Substitutions in a nanobody against 65-kDa microtubule-associated protein 5

The nanobody covered a largely helical surface of 65-kDa microtubule-associated protein 5 from flowering plants (Mesangiospermae). Leucine, methionine and tyrosine side chains made much of this surface hydrophobic, with charged residues and short loops alongside. All structures and changes in binding described here came from computation, and none was measured.

Target sequence: MKELVFKRQNELEEIYRGVHMDVNSDAARQLLINLIESGDVDLSNLLSSMDDEITKAKQEALSRKDILDKVEKWKHASEEEKWLDDYEKVNLI

Starting nanobody: DVQLVESGGGLVQPGGSLRLSCAASESISSIKYLAWYRQGPGEQRELVAVITSGRTTVYADSVKGRFTISRDNAKNMVYLLMSNLRPEDTAVYYCNRLFSPPWGQGTQVTVSS

Folding the sequences together gives this model.
């Protein structure tokens, strides 16, 4: 069923948008319809290929999130150090 | 993971032809769906053509009848033959597995007089 394919395509596009990979959804869907209607595609194999890619995309998105989280923690620690420095200057007077 | 590297781009006049190549780091004989994507200036990436392991091909309507995707499993190569090129075909072209994002650098095709 085309619905099962489009559901997986929606999931892929959401994951890629979260990592700033911008793809043309309308063009992809039209070509997927053409692929399914070609009659030479095993739907089970197509869905399995999409599931494999969803798994890879989730793993890559988690890796990028971990890097972003580490940058935020470093930025927070730097701001805390500056606050402590400013506090000491005021109290020394 | 298989790595795919695009080449064969260049500057061509409207109505001209180019063949893009895509070299795989591993055997492609077991890869069921291979694809070409493109991204024009200020545009989203667009899926252009797909070829199956059984050599069935499908194309975006914008390139149908002008572009031909092919694969050579013995050489681990994927090709895109582009004919009757138009200025709107100007883009960076990417080769990858279908559903995989094109993470590579791609190959630039510029159609201009």
């Amino acid at each position: 069923m085309k619905e099962l394919v489009f559901k997986r395509q929606n999931e892929l596009e959401e994951i890629y948008r979260g990592v700033h990979m911008d793809v043309n959804s309308d063009a992809a869907r039209q070509l997927l319809i053409n692929l399914i209607e070609s009659g030479d595609v095993d739907l089970s194999n197509l869905l399995s290929s999409m599931d494999d890619e969803i798994t890879k995309a989730k793993q890559e998105a988690l890796s990028r999130k971990d890097i972003l989280d580490k940058v935020e923690k470093w930025k927070h620690a730097s701001e805390e150090e500056k606050w402590l420095d400013d506090y000491e200057k005021v109290n020394l007077i | 993971d298989v790595q795919l590297v695009e080449s064969g781009g260049g500057l061509v006049q409207p109505g001209g032809s180019l063949r893009l190549s895509c070299a795989a780091s591993e055997s492609i004989s077991s890869i069921k769906y291979l694809a070409w994507y493109r991204q024009g200036p200020g545009e989203q990436r667009e899926l252009v053509a797909v070829i199956t392991s059984g050599r069935t091909t499908v194309y975006a309507d914008s390139v149908k009848g002008r572009f031909t995707i092919s694969r050579d499993n013995a050489k681990n190569m994927v090709y895109l033959l582009m004919s009757n090129l138009r200025p709107e075909d100007t883009a960076v072209y990417y080769c990858n597995r279908l559903f995989s994002p094109p993470w590579g650098q791609g190959t630039q095709v510029t159609v201009s007089s």

Residues are numbered sequentially along each chain, without an antibody numbering scheme. In the starting model, binder F99 in CDR3 lay among target L12, L32, L46, M50 and E53, while binder Y33 in CDR1 rested on target L35, V41, L46 and S49. CDR2 covered target L31, N34, L35 and D40, and framework residues Q44 and R45 met the target loop from M21 to N24. Each candidate was made from the best design so far, called the baseline, and compared with it.

(1) P101I, in CDR3, was predicted to be beneficial. The proline had rested against target Y16 and M21, and isoleucine kept both contacts while extending to A57 and E60. A branched hydrocarbon side chain probably filled this site more completely, although freeing the backbone from the proline ring may also have helped. Elsewhere, binder Y59 gained a backbone hydrogen bond to target N34. The candidate became the baseline.

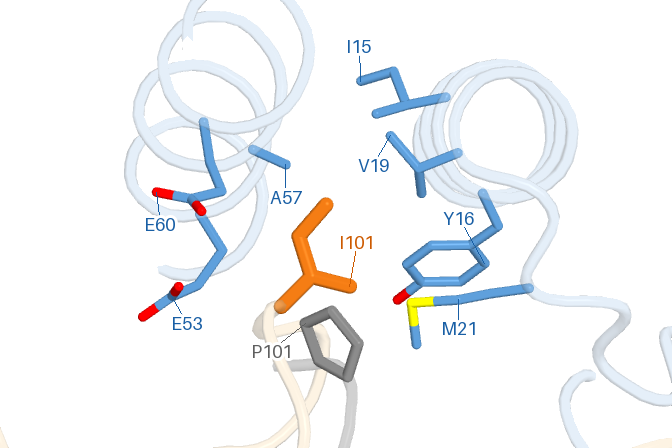
P101I near target Y16, M21, A57 and E60, with the old side chain in gray, the new one in orange and target residues in blue. Only one of the repeated predictions is pictured each time, with dashes for its possible hydrogen bonds; the text counts only contacts that most of the models share.

(2) With P102K, at the next CDR3 position, computed binding went up. The proline had made no lasting contact with the target, and the lysine only grazed target E60. Such a marginal contact hardly explains the gain, which may have come from a more adaptable backbone or from placing a positive charge near an acidic residue. P102K was carried forward.

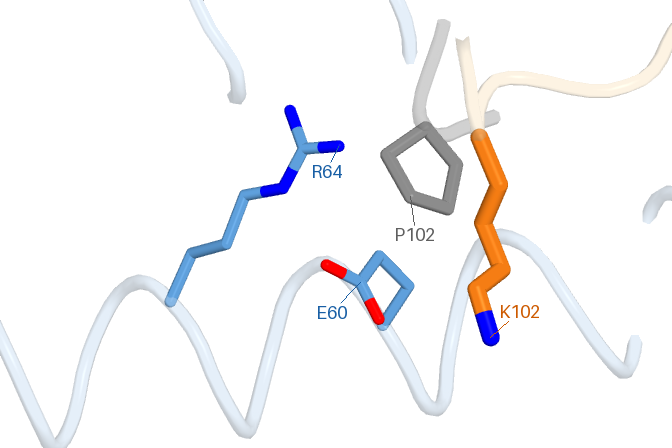
P102K beside target E60 and R64.

(3) The CDR3 combination R97H, S100Q and I101M ranked lower. In the baseline, binder R97 formed a salt bridge with target E53, despite lying near the like-charged K56. Histidine, shorter and mostly uncharged, made no persistent contact. Q100 remained peripheral, and M101 kept the isoleucine's partners while adding target V19. Loss of the salt bridge was a plausible cause, but the substitutions were not tested separately. None was kept.

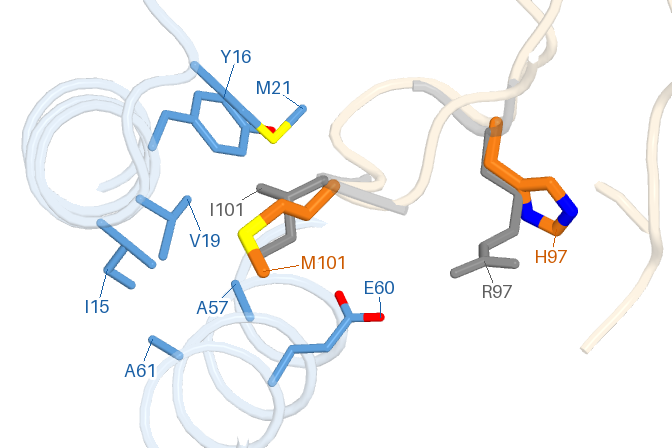
I101M and R97H, shown with target residues including Y16, V19, M21, A57 and E60.

(4) L98M, F99W and S100A, all in CDR3, were together superior by the score. Tryptophan retained the phenylalanine's packing against target L12, L46, M50 and E53 and its backbone hydrogen bond to Y16. It gave up L32 but gained a hydrogen bond to target Q9, which the indole NH can supply and a phenyl ring cannot. Binder positions 98 and 100 only brushed the target before and after. The contacts thus pointed to W99, without isolating its contribution. All three substitutions entered the baseline.

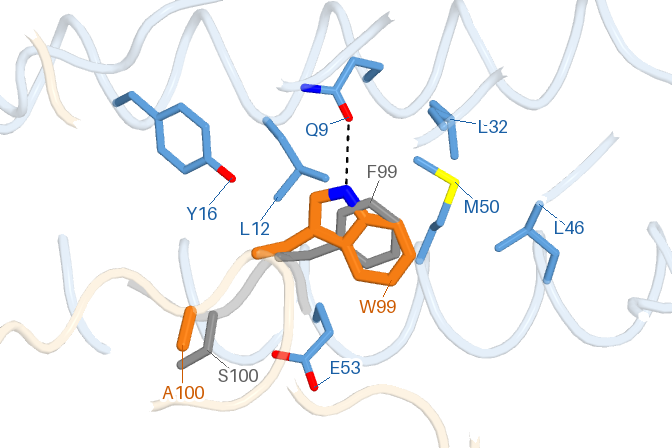
F99W and S100A, shown with target Q9, L12, Y16, L46, M50 and E53.

(5) I101V was predicted to be neutral. In the current baseline, binder I101 also reached target V19 and made a backbone hydrogen bond to R64. Valine lost V19 but preserved that bond and the packing against Y16, M21, A57 and E60. The extra carbon of isoleucine therefore seemed to add little. The baseline kept I101.

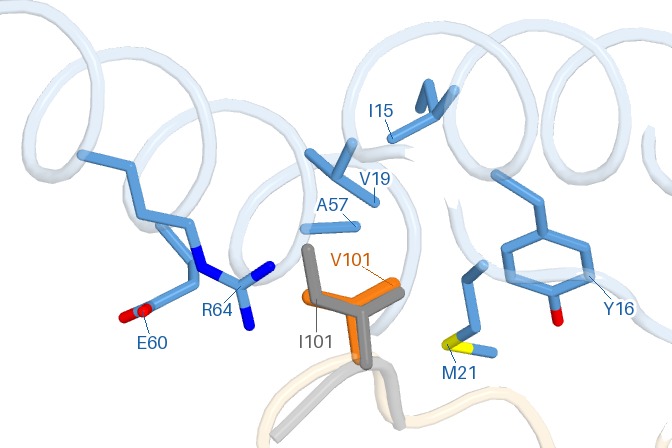
I101V among target Y16, V19, M21, A57, E60 and R64.

(6) When Y59F in CDR2 was combined with R97W and M98K in CDR3, computed binding fell sharply. No reliable arrangement of the complex was obtained, so the new contacts could not be described. R97W removed the charge that had paired with target E53 and introduced a bulky ring, while M98K put a charge at a previously nonpolar position. Y59F removed only a hydroxyl from a residue that had bonded to target N34 through the backbone. The CDR3 changes seemed the likelier cause, but this remained an inference. The candidate was discarded.

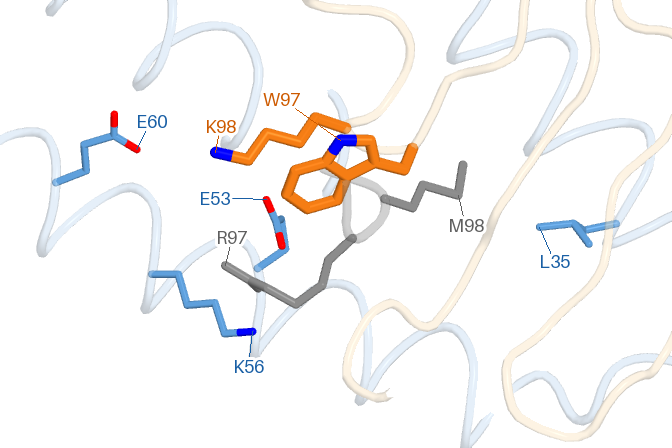
M98K and R97W, shown with target L35, E53, K56 and E60.

(7) Y33G, in CDR1, was predicted to be deleterious. The tyrosine ring had covered target L35, L46 and S49, whereas glycine, which has no side chain, made no lasting contact. The hydrogen bond from binder T56 to target D40 also disappeared, as did the packing of binder W99 against target L46. Removing the ring probably left this largely hydrophobic patch poorly covered. Y33 was retained.

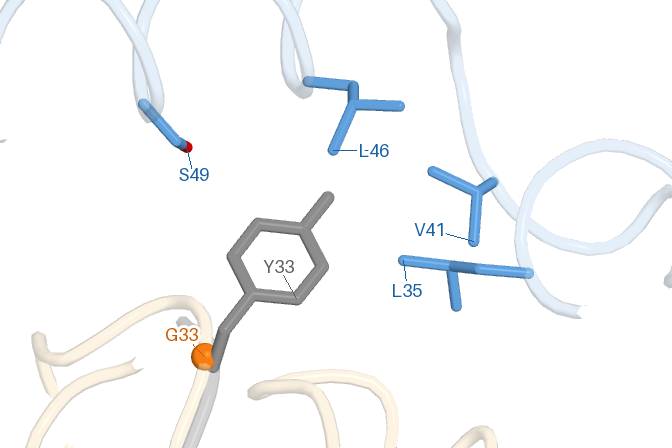
Y33G opposite target L35, V41, L46 and S49.

(8) The CDR2 substitution V58W was inferior by the score. Valine had sat against target N34 and L35, and tryptophan instead spread along the helix over A27, Q30, L31 and N34. Binder Y33 also lost target L35, and the hydrogen bonds from binder T56 and Y59 to target D40 and N34 were absent. The large ring apparently gained its own contacts by disturbing the fit of its neighbors. The baseline kept V58.

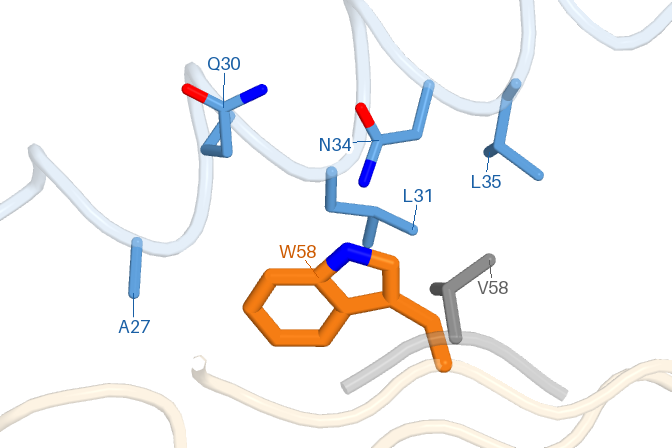
V58W along target A27, Q30, L31, N34 and L35.

(9) W99F, I101P and K102P, which restored the starting residues at these CDR3 positions, ranked far lower. Phenylalanine regained target L32 but lost the hydrogen bond to Q9. P101 packed only against target Y16, giving up V19, M21, A57, E60 and the backbone bond to R64, while P102 just touched M21. Binder W103 picked up target V19, E60 and R64, evidently without compensating. The result agreed with the earlier gains from replacing each proline, and the baseline stood.

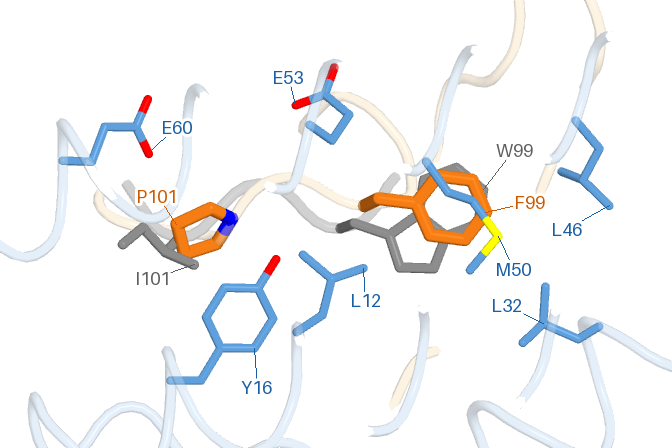
W99F and I101P, shown with target L12, Y16, L32, L46, M50, E53 and E60.

(10) A related set of reversions, W99F, A100S and I101P, was predicted to be strongly deleterious. The bond to target Q9 was again missing, P101 reached only target Y16 and M21, and S100 stayed at the margin. Binder Q44 and R45 also lost their hydrogen bonds to target D22. Because binder K102 was still present, the lysine was evidently not enough to offset these changes. This candidate and the previous one shared W99F and I101P, which implicated that pair without dividing the loss between them. Nothing was carried forward.

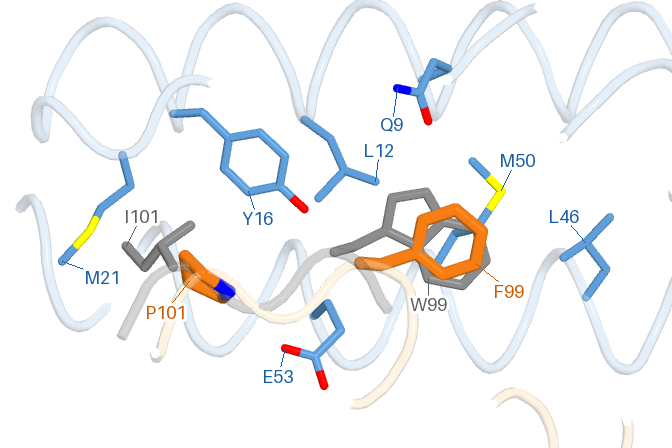
W99F and I101P, shown with target Q9, L12, Y16, M21, L46, M50 and E53.

(11) I101T left computed binding about the same. Threonine kept target Y16, M21 and A57 but lost V19, E60 and the backbone hydrogen bond to R64, so those contacts appeared dispensable. Like isoleucine and valine, threonine branches at its beta carbon, and this compact shape may have mattered more than a wholly nonpolar side chain. I101 stayed in place.

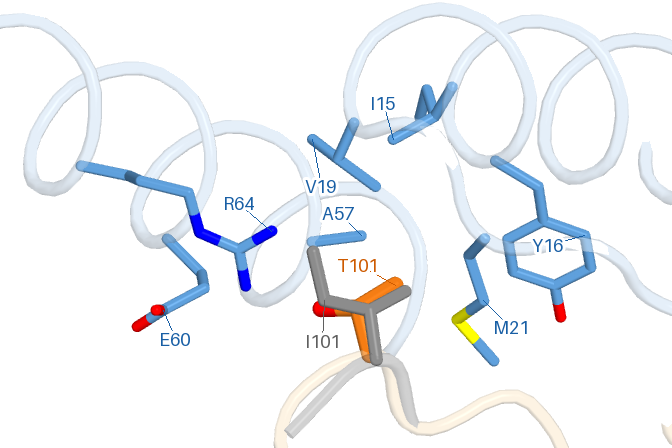
I101T among target Y16, V19, M21, A57, E60 and R64.

(12) Y33F ranked level with the baseline. Phenylalanine covered target L35, L46 and S49 as tyrosine had, and also reached V41. The tyrosine hydroxyl thus seemed unnecessary when the ring remained to cover the patch. The substitution was not adopted.

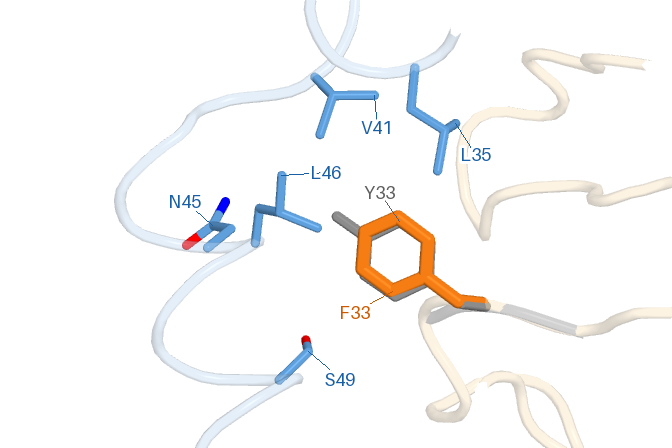
Y33F against target L35, V41, L46 and S49.

(13) With Y33S, computed binding went down. Serine held none of the tyrosine's contacts with target L35, L46 and S49, and the hydrogen bonds from binder T56 and Y59 to target D40 and N34 were lost. Together with the glycine result, this suggested that a very short residue could not span the gap to the target. The baseline was unchanged.

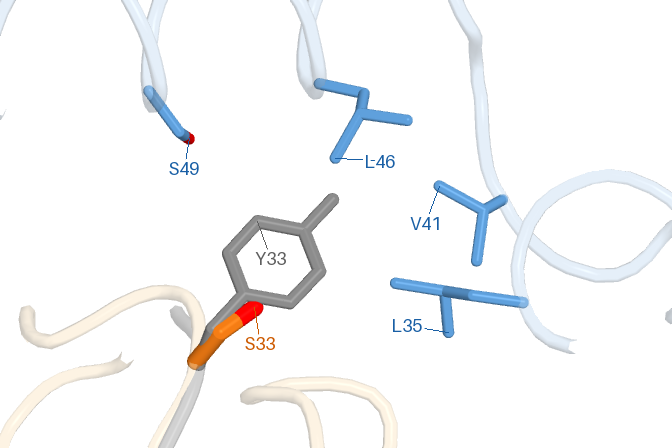
Y33S opposite target L35, V41, L46 and S49.

(14) Y59R, in CDR2, was neutral by the score. The backbone hydrogen bond to target N34 gave way to glancing contacts with L31 and N34, while binder V58 gained packing against target L31. Tolerance of so different a side chain suggested that position 59 contributed little to the interface. Y59 was kept.

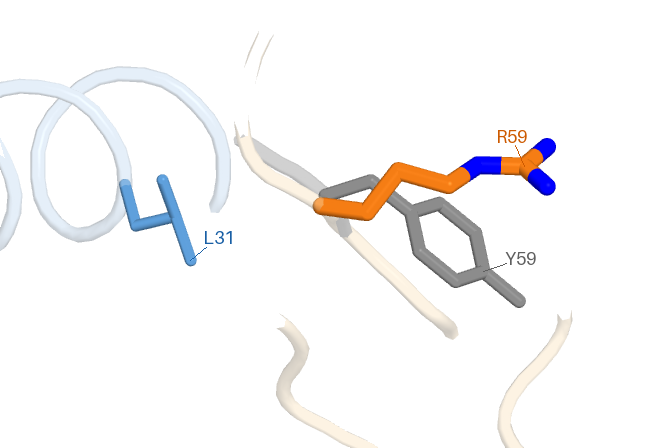
Y59R near target L31.

(15) Y33Q was predicted to be neutral. Glutamine exchanged the ring's packing against target L35, L46 and S49 for a hydrogen bond to S49. Unlike glycine or serine, it was long enough to reach the target, and the polar contact may have offset the lost packing. Binder T56 and Y59 lost their hydrogen bonds here too, so those losses alone were unlikely to explain the lower ranks of Y33G, Y33S or V58W. The baseline kept Y33.

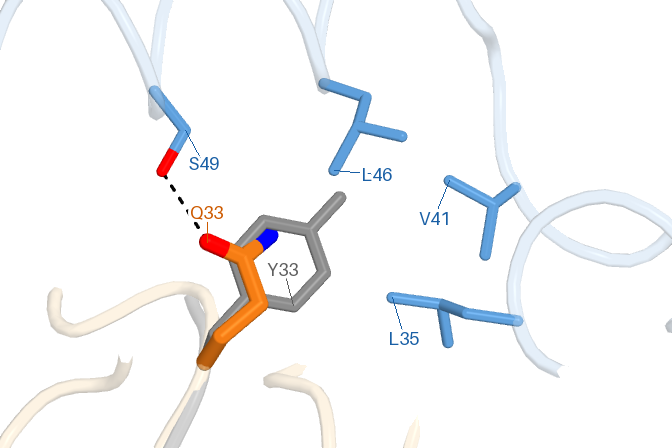
Y33Q facing target L35, V41, L46 and S49.

(16) V50Y and Y59F in CDR2, together with A100N in CDR3, ranked lower. Binder V50 had only skimmed target L31, whereas tyrosine packed against L31 and L35 and hydrogen-bonded to the L31 backbone. F59 lacked the backbone bond to target N34, and N100 stayed peripheral. Binder L47, T56 and V58 lost their respective contacts with target A28, D40 and N34. As with V58W, a larger ring may have crowded this helix, although no single substitution could be held responsible. The candidate was set aside.

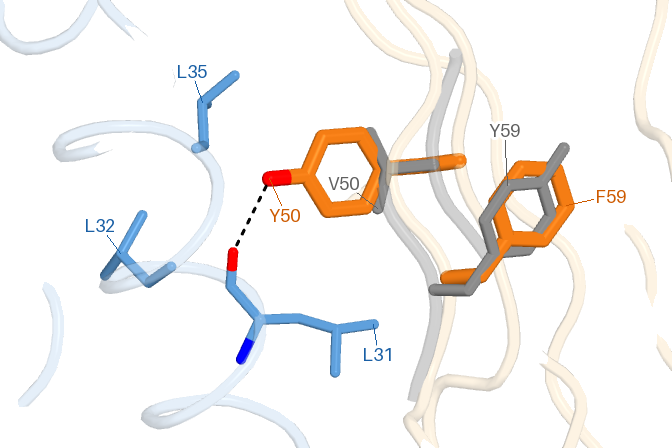
V50Y and Y59F, shown with target L31, L32 and L35.

(17) W99K lowered computed binding by a large margin. The tryptophan had been lodged among target L12, L46, M50 and E53 with a hydrogen bond to Q9, and the lysine variant yielded no dependable model of the complex. A flexible, charged chain probably could not replace a broad aromatic ring in this mostly hydrophobic pocket, even with acidic E53 nearby. W99 was retained.

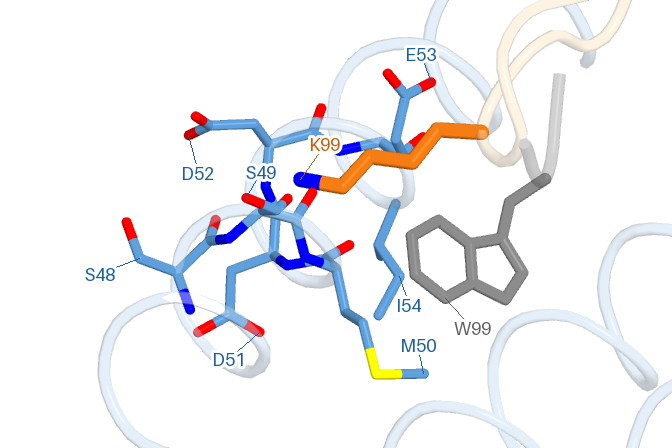
W99K, with the variant laid onto the baseline's pose, beside target residues S48 to I54.

(18) I101R was inferior by the score. Arginine still packed against target Y16, M21, A57 and E60 and formed salt bridges with E53 and E60. It lost V19 and the backbone bond to R64, and binder W103 lost target M21. Since threonine had shed the V19 and R64 contacts without penalty, a likelier explanation was the cost of fitting a long, charged side chain into a partly hydrophobic site. The substitution was not kept.

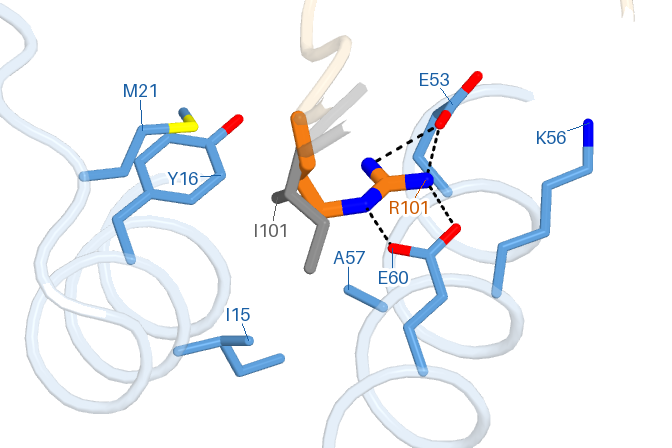
I101R among target Y16, M21, E53, K56, A57 and E60.

The best design overall was candidate 4, which carried L98M, F99W, S100A, P101I and P102K, all in CDR3. It ranked far higher than the starting nanobody, and its interface was predicted with confidence.

Final nanobody: DVQLVESGGGLVQPGGSLRLSCAASESISSIKYLAWYRQGPGEQRELVAVITSGRTTVYADSVKGRFTISRDNAKNMVYLLMSNLRPEDTAVYYCNRMWAIKWGQGTQVTVSS

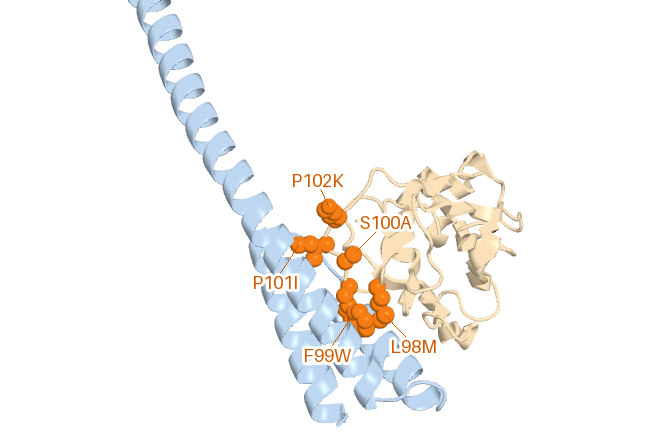
The whole final complex, with the target in pale blue, the binder in pale orange and the side chains that differ from the start as orange spheres.

The predictions favored an interface centered on binder positions 99 and 101. Position 99 called for a large aromatic residue against target L12, L46 and M50, and the best design used tryptophan, which also bonded to Q9. Position 101 suited a compact, beta-branched residue against target Y16, M21 and A57, with isoleucine, valine and threonine ranking alike. Lysine was preferred to proline at 102. Arginine at 97, paired with target E53, appeared worth keeping, although it was only ever replaced alongside other residues. Binder position 33 needed enough length to reach the target, either an aromatic ring over L35 and L46 or a glutamine bonded to S49. Binder Q44 and R45 held the target loop from D22 to N24 in the final model but were never varied.

The predictions disfavored lysine at binder position 99, proline or arginine at 101, proline at 102, glycine or serine at 33, and tryptophan at 58, with weaker evidence against tyrosine at 50. They favored side chains that fitted the target's hydrophobic patches over bulkier or charged ones that added contacts while disturbing their neighbors.